Mutating a nanobody against an Armatimonadota DNA methyltransferase

Target, a DNA methyltransferase from an Armatimonadota bacterium (possibly one domain): MQGTLLMYRILSTVISPLAAYWRAVEQALQTGDATEHTHRPALVQLIQHLQPDARVIHEPKRIACGAPDIAVQRTLGGVPFTVGYIETKDVDVSLDEAERSEQLMRYRTALPNLILTNYREFRWYVEGELRRKATLTPLLMRVQHSTSNWE

Starting nanobody, numbered sequentially along the chain: QVQLQESGGGLVAAGGSLRLSCAASGNISSIKFMGWYRQAPGKERELVASILSSGTTNYADSVKGRFTISRDNAKNTVYLAMASLKPEDTAVYYCAASKNVVGDILVSFDDDYFYWGQGTQVTVSS

Folding the sequences together gives this model.
């Protein structure tokens, strides 16, 4: 009984990489001082949990199209290669507007594998075309007025 | 691969009550979220009430205290008990389900947030 309950509590307290990621983003936003750079460590940790053999390069060297914020590398046969790039925006930035910017038009044209994110939404471009997107939606945040009356 | 069947809608006088049901079938073992949304003509679809696999419930402010969501795990059915109905509750009510909930975060892909039912009309006459 106690041993089984303890094991259940341990399993229940093991936070999934995604929940840990979003908690870190939310906690940083609570400070009021967060910028797009503030959330990058949380994003790096998420990537490393999802792909442990990936090497995440902050502020990679400038390439012809510019300097995307993050490069992701893997190793094949002892040789590193860039899998793709990630461009980050502040949490409040509309990705609809960002993807049409001069900067993103350059990146989408030049890069075969690009992720654009504001830490809540992720858009994956392959050869410049949107292939997939994922969105994180806080369930409680959508009914904030209702929950405020609850408390 | 998940089917949702709503029932229980209809016409009711203001101040009356209705109970909506949503039966889930198909590949349902991993559903983490079930809820009710509604859409009135000319308005956006809005959350009414939800229940997580943990039992945690949530309500829109406009229905709090009047509506109750509950679940029968043996039947894989979620209920919305609606009391003290008002004409502004008139809408098509949709059952929604998701497998992609981690804590209180919904993960959606390519704008595919939920499995949806086909909807049931609730009309509240004054």
């Amino acid at each position: 009984m106690q041993g089984t309950l303890l094991m259940y509590r341990i399993l229940s307290t093991v936070i999934s990489p995604l929940a840990a990621y979003w908690r870190a983003v939310e906690q940083a936003l609570q400070t009021g001082d967060a910028t797009e750079h503030t959330h990058r460590p949380a994003l790096v940790q998420l990537i490393q949990h999802l792909q442990p053999d990936a090497r995440v390069i902050h502020e990679p060297k400038r390439i012809a199209c510019g300097a995307p914020d993050i490069a992701v590398q893997r190793t094949l046969g002892g040789v590193p290669f860039t899998v793709g790039y990630i461009e980050t925006k502040d949490v409040d930035v509309s990705l609809d507007e960002a993807e049409r910017s001069e900067q993103l038009m350059r990146y989408r044209t030049a890069l075969p594998n690009l992720i654009l994110t504001n830490y809540r939404e992720f858009r994956w471009y392959v050869e410049g075309e949107l292939r997939r997107k994922a969105t994180l939606t806080p369930l409680l945040m959508r009914v904030q007025h209702s929950t405020s009356n609850w408390e | 691969q998940v089917q949702l069947q709503e029932s229980g809608g209809g016409l009711v006088a203001a101040g009356g009550s209705l109970r909506l049901s949503c039966a889930a079938s198909g590949n349902i073992s991993s559903i983490k979220f079930m809820g009710w949304y509604r859409q009135a003509p000319g308005k956006e679809r809005e959350l009414v009430a939800s229940i997580l696999s943990s039992g945690t419930t949530n309500y829109a402010d406009s229905v709090k205290g009047r509506f109750t969501i509950s679940r029968d795990n043996a039947k894989n059915t979620v209920y919305l008990a609606m009391a003290s109905l008002k004409p502004e509750d008139t809408a098509v009510y949709y059952c929604a389900a998701s497998k992609n909930v981690v804590g209180d975060i919904l993960v959606s892909f390519d704008d595919d947030y939920f499995y949806w039912g086909q909807g049931t009309q609730v009309t509240v006459s004054s």

All structures and binding changes here are computed, and none has been checked by experiment.

1. Problem: Would Asp104→Leu in CDR3 be expected to raise or lower binding relative to the starting design? Solution: Lower it sharply, most likely. Asp104 makes a backbone hydrogen bond with target Leu139 and rests against Leu140, whereas the candidate has no reliable pose. Leucine keeps the backbone groups, so the small, charged side chain probably matters. The starting design remains the current lead.

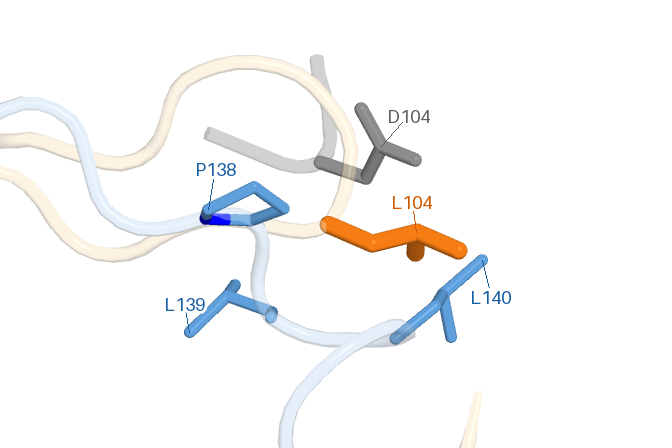
Asp104→Leu overlaid on the earlier pose near target Pro138, Leu139 and Leu140, with the old side chain gray, the new orange and the target blue. Only one of the repeated predictions is pictured each time, with dashes for its possible hydrogen bonds; the text follows the consensus of the predictions, so the two can differ.

2. Problem: Are Tyr59→Trp in CDR2 and Val107→Asp in CDR3 predicted to weaken or strengthen binding? Solution: They weaken it greatly, and no dependable pose emerges. Tyr59 only grazes target Val143, while Val107 packs against target Leu136. A charge in that hydrophobic contact is the likelier cause, though the pair is not separated.

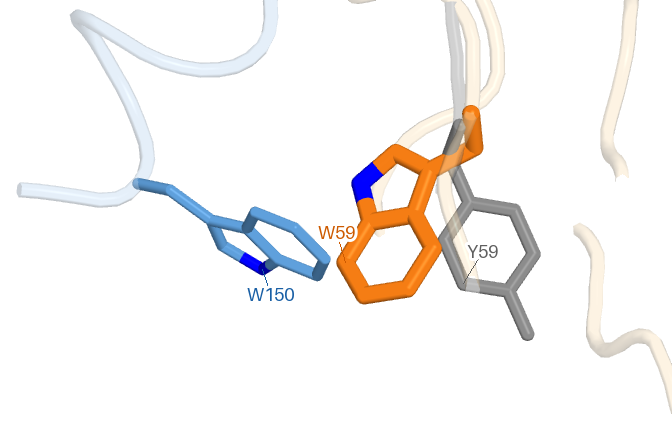
Tyr59→Trp overlaid on the earlier pose, with target Trp150.

3. Problem: Does Val102→Pro in CDR3 improve predicted recognition? Solution: No, recognition worsens severely. Valine lies against Leu18 and Ala19 on a target helix, but the candidate cannot be placed with confidence. Proline's ring may force an unsuitable bend on the loop.

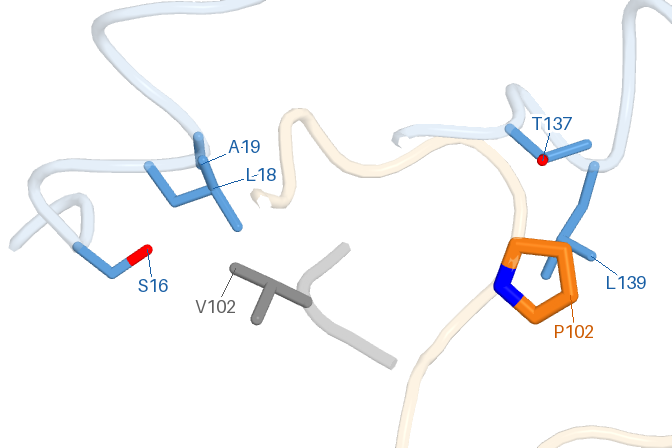
Val102→Pro overlaid on the earlier pose near target Leu18 and Ala19.

4. Problem: What affinity change is expected for Ser108→Thr in CDR3? Solution: A large decrease, with no trustworthy pose. Ser108 hydrogen-bonds to target Thr135 through the backbone, which threonine could also do, so the contacts do not explain the loss.

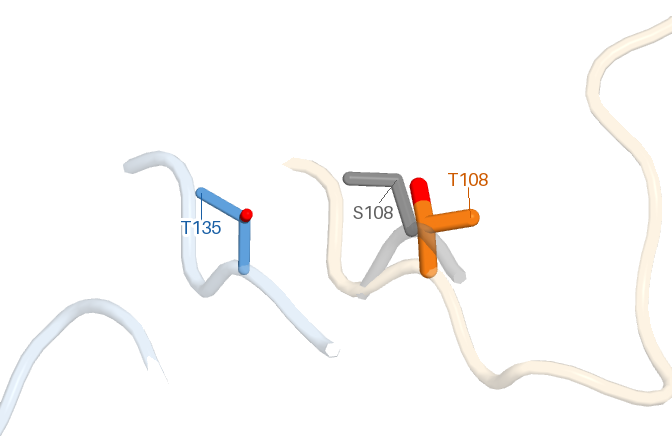
Ser108→Thr overlaid on the earlier pose beside target Thr135.

5. Problem: Would Leu106→Ile with Ser108→His be expected to raise or lower binding? Solution: Lower it steeply, most likely. These CDR3 positions pair backbone to backbone with Thr137 and Thr135 of a target strand, and Leu106 also contacts target Leu139. The candidate's placement is uncertain; either new shape might disturb the pairing.

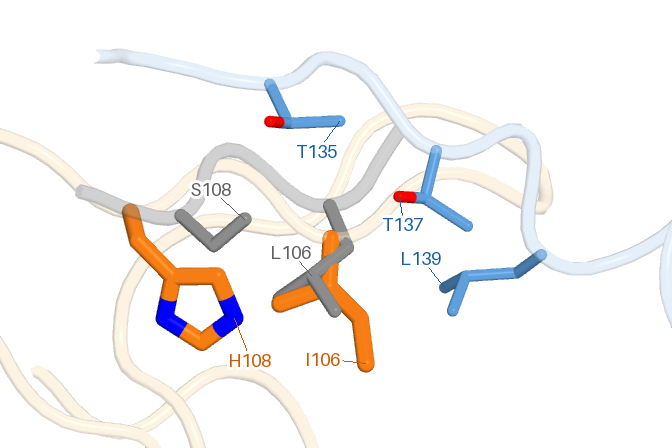
Leu106→Ile and Ser108→His overlaid on the earlier pose near target Thr135, Thr137 and Leu139.

6. Problem: Do Asn58→Gly in CDR2 and Phe109→Tyr in CDR3 weaken or strengthen modelled binding? Solution: They strengthen it. The pose shifts, and Tyr109 keeps phenylalanine's contact with target Ala134 while adding Arg132. Position 58 stays marginal, brushing target Met141 instead of Leu139 and Val143. Broader aromatic packing may help, but neither mutation is isolated. This candidate becomes the current lead.

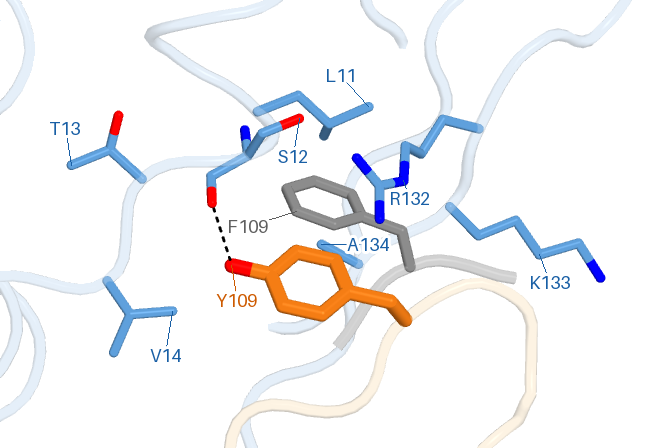
Phe109→Tyr among target residues including Leu11, Arg132 and Ala134.

7. Problem: Does Phe33→Ser in CDR1, with Ser108→Thr, Tyr113→Asp and Phe114→Ile in CDR3, improve predicted recognition? Solution: Yes, recognition improves. In a shifted pose, the smaller Ser33 largely withdraws from target Leu139, and binder Ser50 now packs there. Thr108 keeps the backbone bond to target Thr135, position 113 loses its faint touch on that residue, and position 114 still has no lasting contact. Threonine at 108, costly in candidate 4, is thus tolerated in this setting. The whole set passes into the current lead, with the credit undivided.

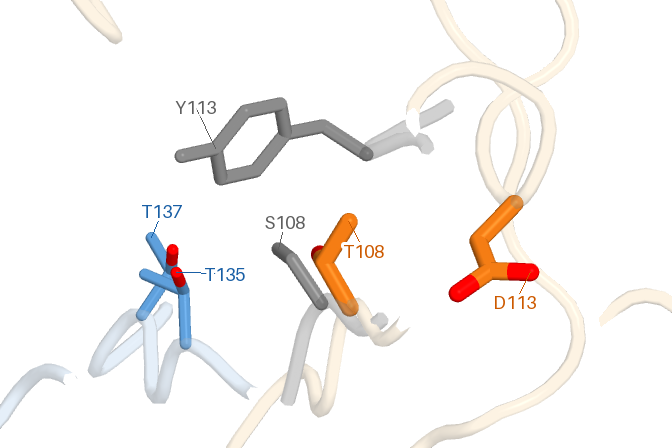
Ser108→Thr and Tyr113→Asp with target Thr135 and Thr137.

8. Problem: What affinity change is expected for Thr56→Leu in CDR2 with Asp110→Ile in CDR3? Solution: A large decrease. Thr56 packs against target Leu140 and Asp110 forms a salt bridge with target Arg132; the candidate yields no credible pose. Extra bulk at 56 or a hydrophobic group beside the arginine could be responsible.

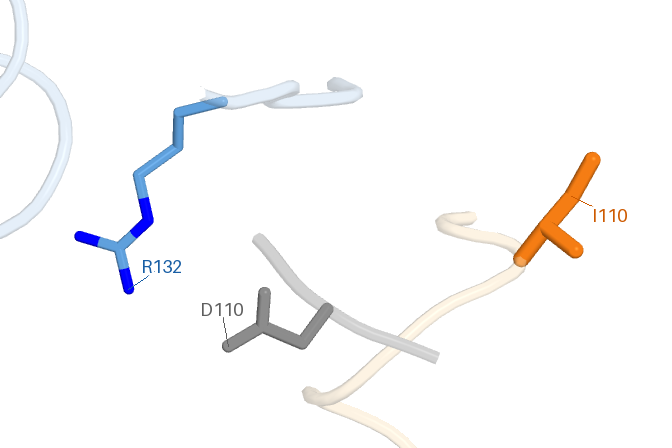
Asp110→Ile overlaid on the earlier pose beside target Arg132.

9. Problem: Would Tyr109→Phe with Asp110→Ser be expected to raise or lower binding? Solution: Neither; it likely stays about the same. Phe109 loses tyrosine's packing and hydrogen bond with target Leu11, keeps Ala134 and picks up Arg132. Ser110 gives up the salt bridge and makes no persistent contact. The hydroxyl and the charge both appear dispensable while the ring remains. The current lead stands.

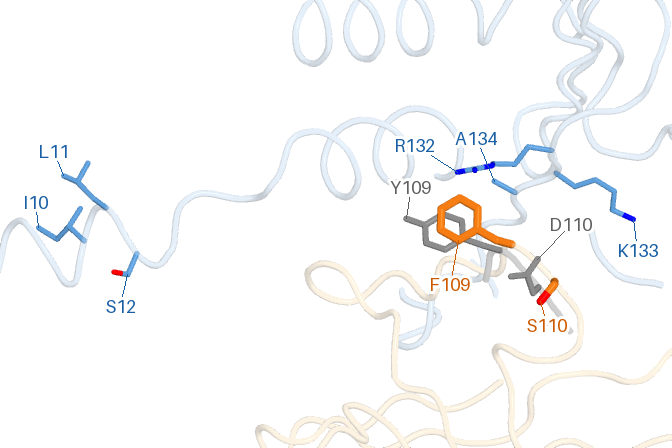
Tyr109→Phe and Asp110→Ser near target Leu11, Arg132 and Ala134.

10. Problem: Is Ile105→Leu in CDR3 predicted to weaken or strengthen binding? Solution: It strengthens it. Leucine retains isoleucine's contacts with target Trp22 and Leu136 and also reaches Leu18. Branching farther from the backbone seems to suit this hydrophobic patch between helix and strand. The mutation joins the current lead.

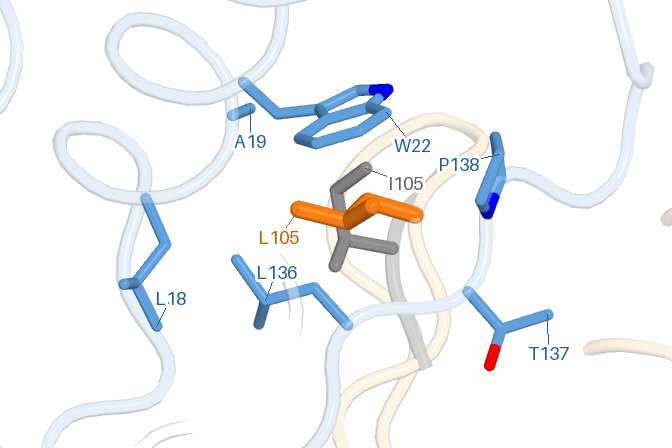
Ile105→Leu among target Leu18, Trp22 and Leu136.

11. Problem: Do Asp104→Glu and Leu106→Phe improve predicted recognition? Solution: No, recognition worsens drastically, leaving no reliable pose. In the current lead, Asp104 forms salt bridges with target Arg23 and Arg142, and Leu106 fits against target Thr137 and Leu139. Charge and hydrophobicity are conserved, so added size at one or both positions is the probable trouble.

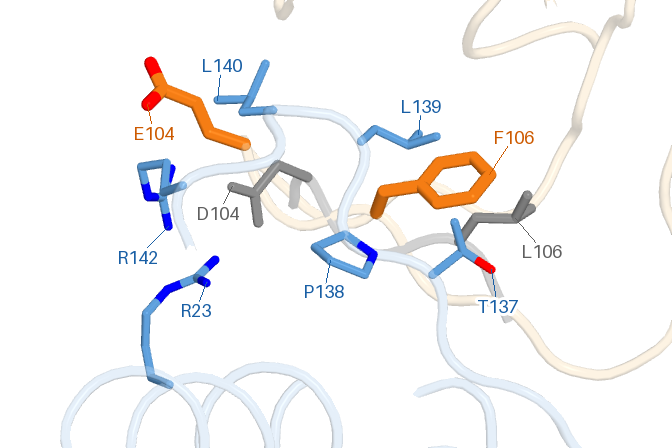
Asp104→Glu and Leu106→Phe overlaid on the earlier pose near target Arg23, Thr137, Leu139 and Arg142.

12. Problem: What affinity change is expected for Leu106→Ile alone? Solution: A decrease. Isoleucine keeps the backbone bond and packing with target Thr137 but misses Leu139. The pose moves: binder Leu47 loses target Leu139 and Met141, and binder Ser50 loses its hydrogen bond to Leu139. New contacts from binder Ile31, Ile51 and Ser53 to target Trp150 apparently fail to compensate. Leucine's reach may be what steadies this region.

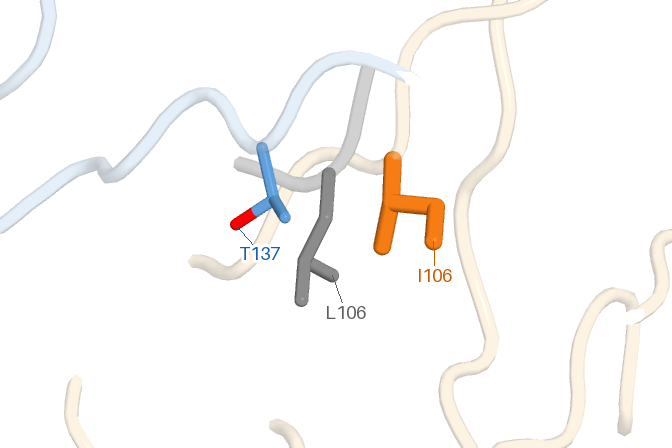
Leu106→Ile beside target Thr137, with the old binder overlaid on the new pose.

13. Problem: Would Leu52→Val and Tyr59→Gln in CDR2, with Tyr109→Ile and Asp110→Gln, be expected to raise or lower binding? Solution: Lower it greatly, most likely. Val52 trades target Leu139 and Leu140 for Met141, while position 59 stays peripheral. Ile109 merely skims the surface where tyrosine packs against target Leu11, Ser12, Val14, Arg132 and Ala134 and hydrogen-bonds to the Thr13 backbone. Gln110 keeps its bonds to target Lys133 but lacks the salt bridge. The shifted pose gains contacts with target Trp150 and separates binder Asp104 from target Arg142. Lost packing plausibly contributes, though no mutation can be singled out.

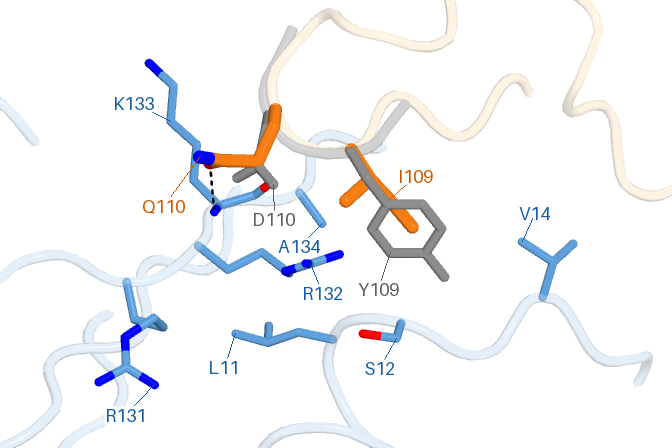
Tyr109→Ile and Asp110→Gln near target Leu11, Val14, Arg132 and Lys133.

14. Problem: Do the CDR3 mutations Val102→Ala, Leu106→Met, Thr108→Met and Asp111→Glu weaken or strengthen modelled binding? Solution: They weaken it severely, and the pose becomes uncertain. The original residues respectively touch target Val14, pair with Thr137, pair with Thr135 and form a salt bridge with Lys133. With changes all along the loop, the cause cannot be assigned.

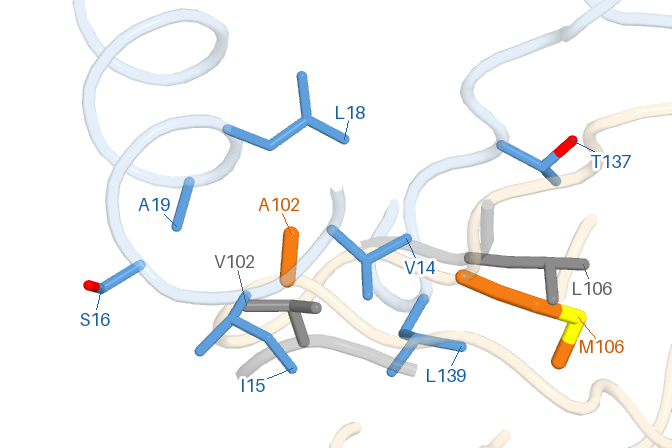
Leu106→Met and Val102→Ala with target residues including Val14, Thr137 and Leu139.

15. Problem: Do Leu105→Tyr and Tyr109→Leu improve predicted recognition? Solution: No, recognition is much worse. Tyr105 leaves target Leu18 and Trp22 and lies along Leu136, Thr137 and Pro138, perhaps too large for leucine's niche. Leu109 retains only target Ala134. Both positions lose their hold on the target's helices, and either could account for the drop.

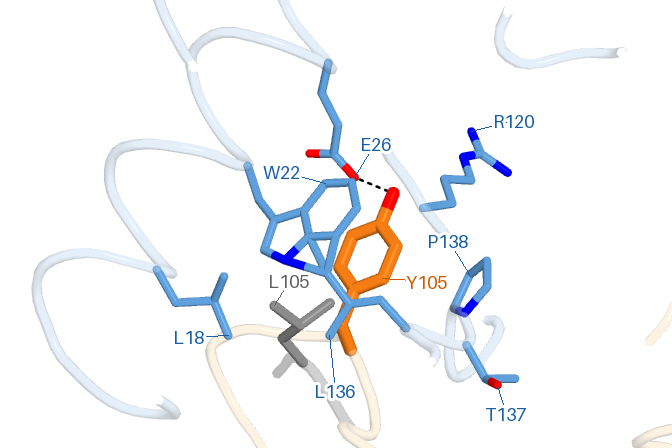
Leu105→Tyr near target Leu18, Trp22, Leu136 and Pro138.

16. Problem: What affinity change is expected for Ser33→Ile in CDR1 with Ser50→Pro in CDR2? Solution: A large decrease. Ile33 contacts target Leu139 more fully than serine, and Pro50 still packs there but cannot donate serine's hydrogen bond to its backbone. As the pose shifts, binder Leu47 loses target Met141, and binder Leu52 loses target Leu139 and Leu140. Crowding or the missing bond may dislodge this target loop.

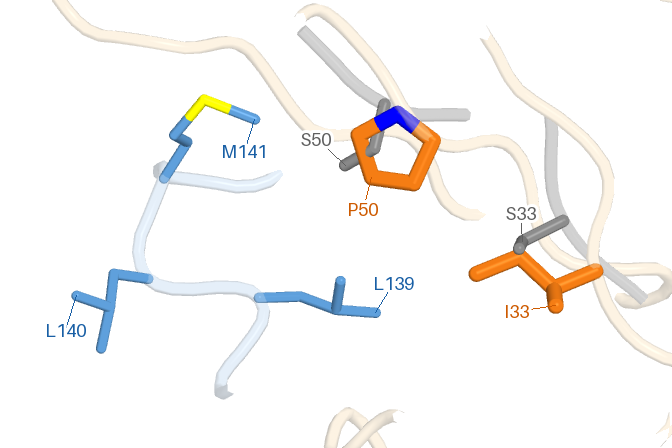
Ser50→Pro and Ser33→Ile beside target Leu139, Leu140 and Met141.

The best design is candidate 10, predicted to bind far better than the start. It carries Phe33→Ser, Asn58→Gly, Ile105→Leu, Ser108→Thr, Phe109→Tyr, Tyr113→Asp and Phe114→Ile.

Final sequence: QVQLQESGGGLVAAGGSLRLSCAASGNISSIKSMGWYRQAPGKERELVASILSSGTTGYADSVKGRFTISRDNAKNTVYLAMASLKPEDTAVYYCAASKNVVGDLLVTYDDDDIYWGQGTQVTVSS

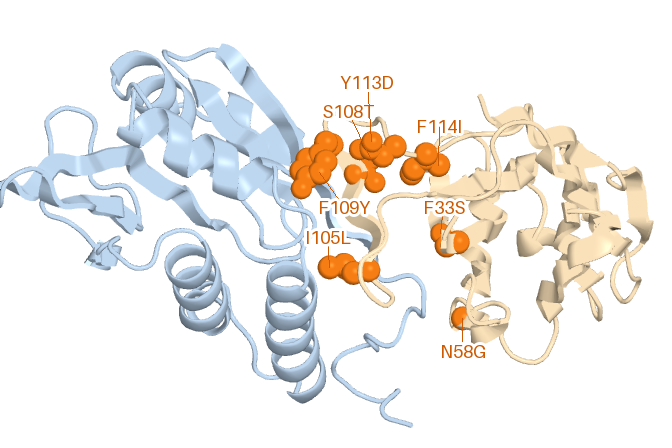
The final complex, with the target pale blue, the binder pale orange and side chains that differ from the start as orange spheres.

The predictions favor an extended CDR3 whose residues 104, 106, 108 and 110 pair through the backbone with target Leu139, Thr137, Thr135 and Lys133. Along it they favor aspartate at 104 for target Arg23 and Arg142, leucine at 105 and valine at 107 for the hydrophobic patch around target Leu18 and Leu136, leucine at 106, and an aromatic ring at 109. Binder Asp110 and Asp111 complement target Arg132 and Lys133, although the charge at 110 appears optional. Around target Leu139 to Met141, the preferred design uses binder Leu47, Leu52 and Thr56 for packing and Ser50 for a hydrogen bond.

The predictions disfavor leucine at 104, proline at 102 and isoleucine at 106, each tested alone. On the weaker evidence of combined mutations, they also argue against charge at 107, bulkier residues at 104 to 106 or 108, aliphatic residues at 109, and proline at 50.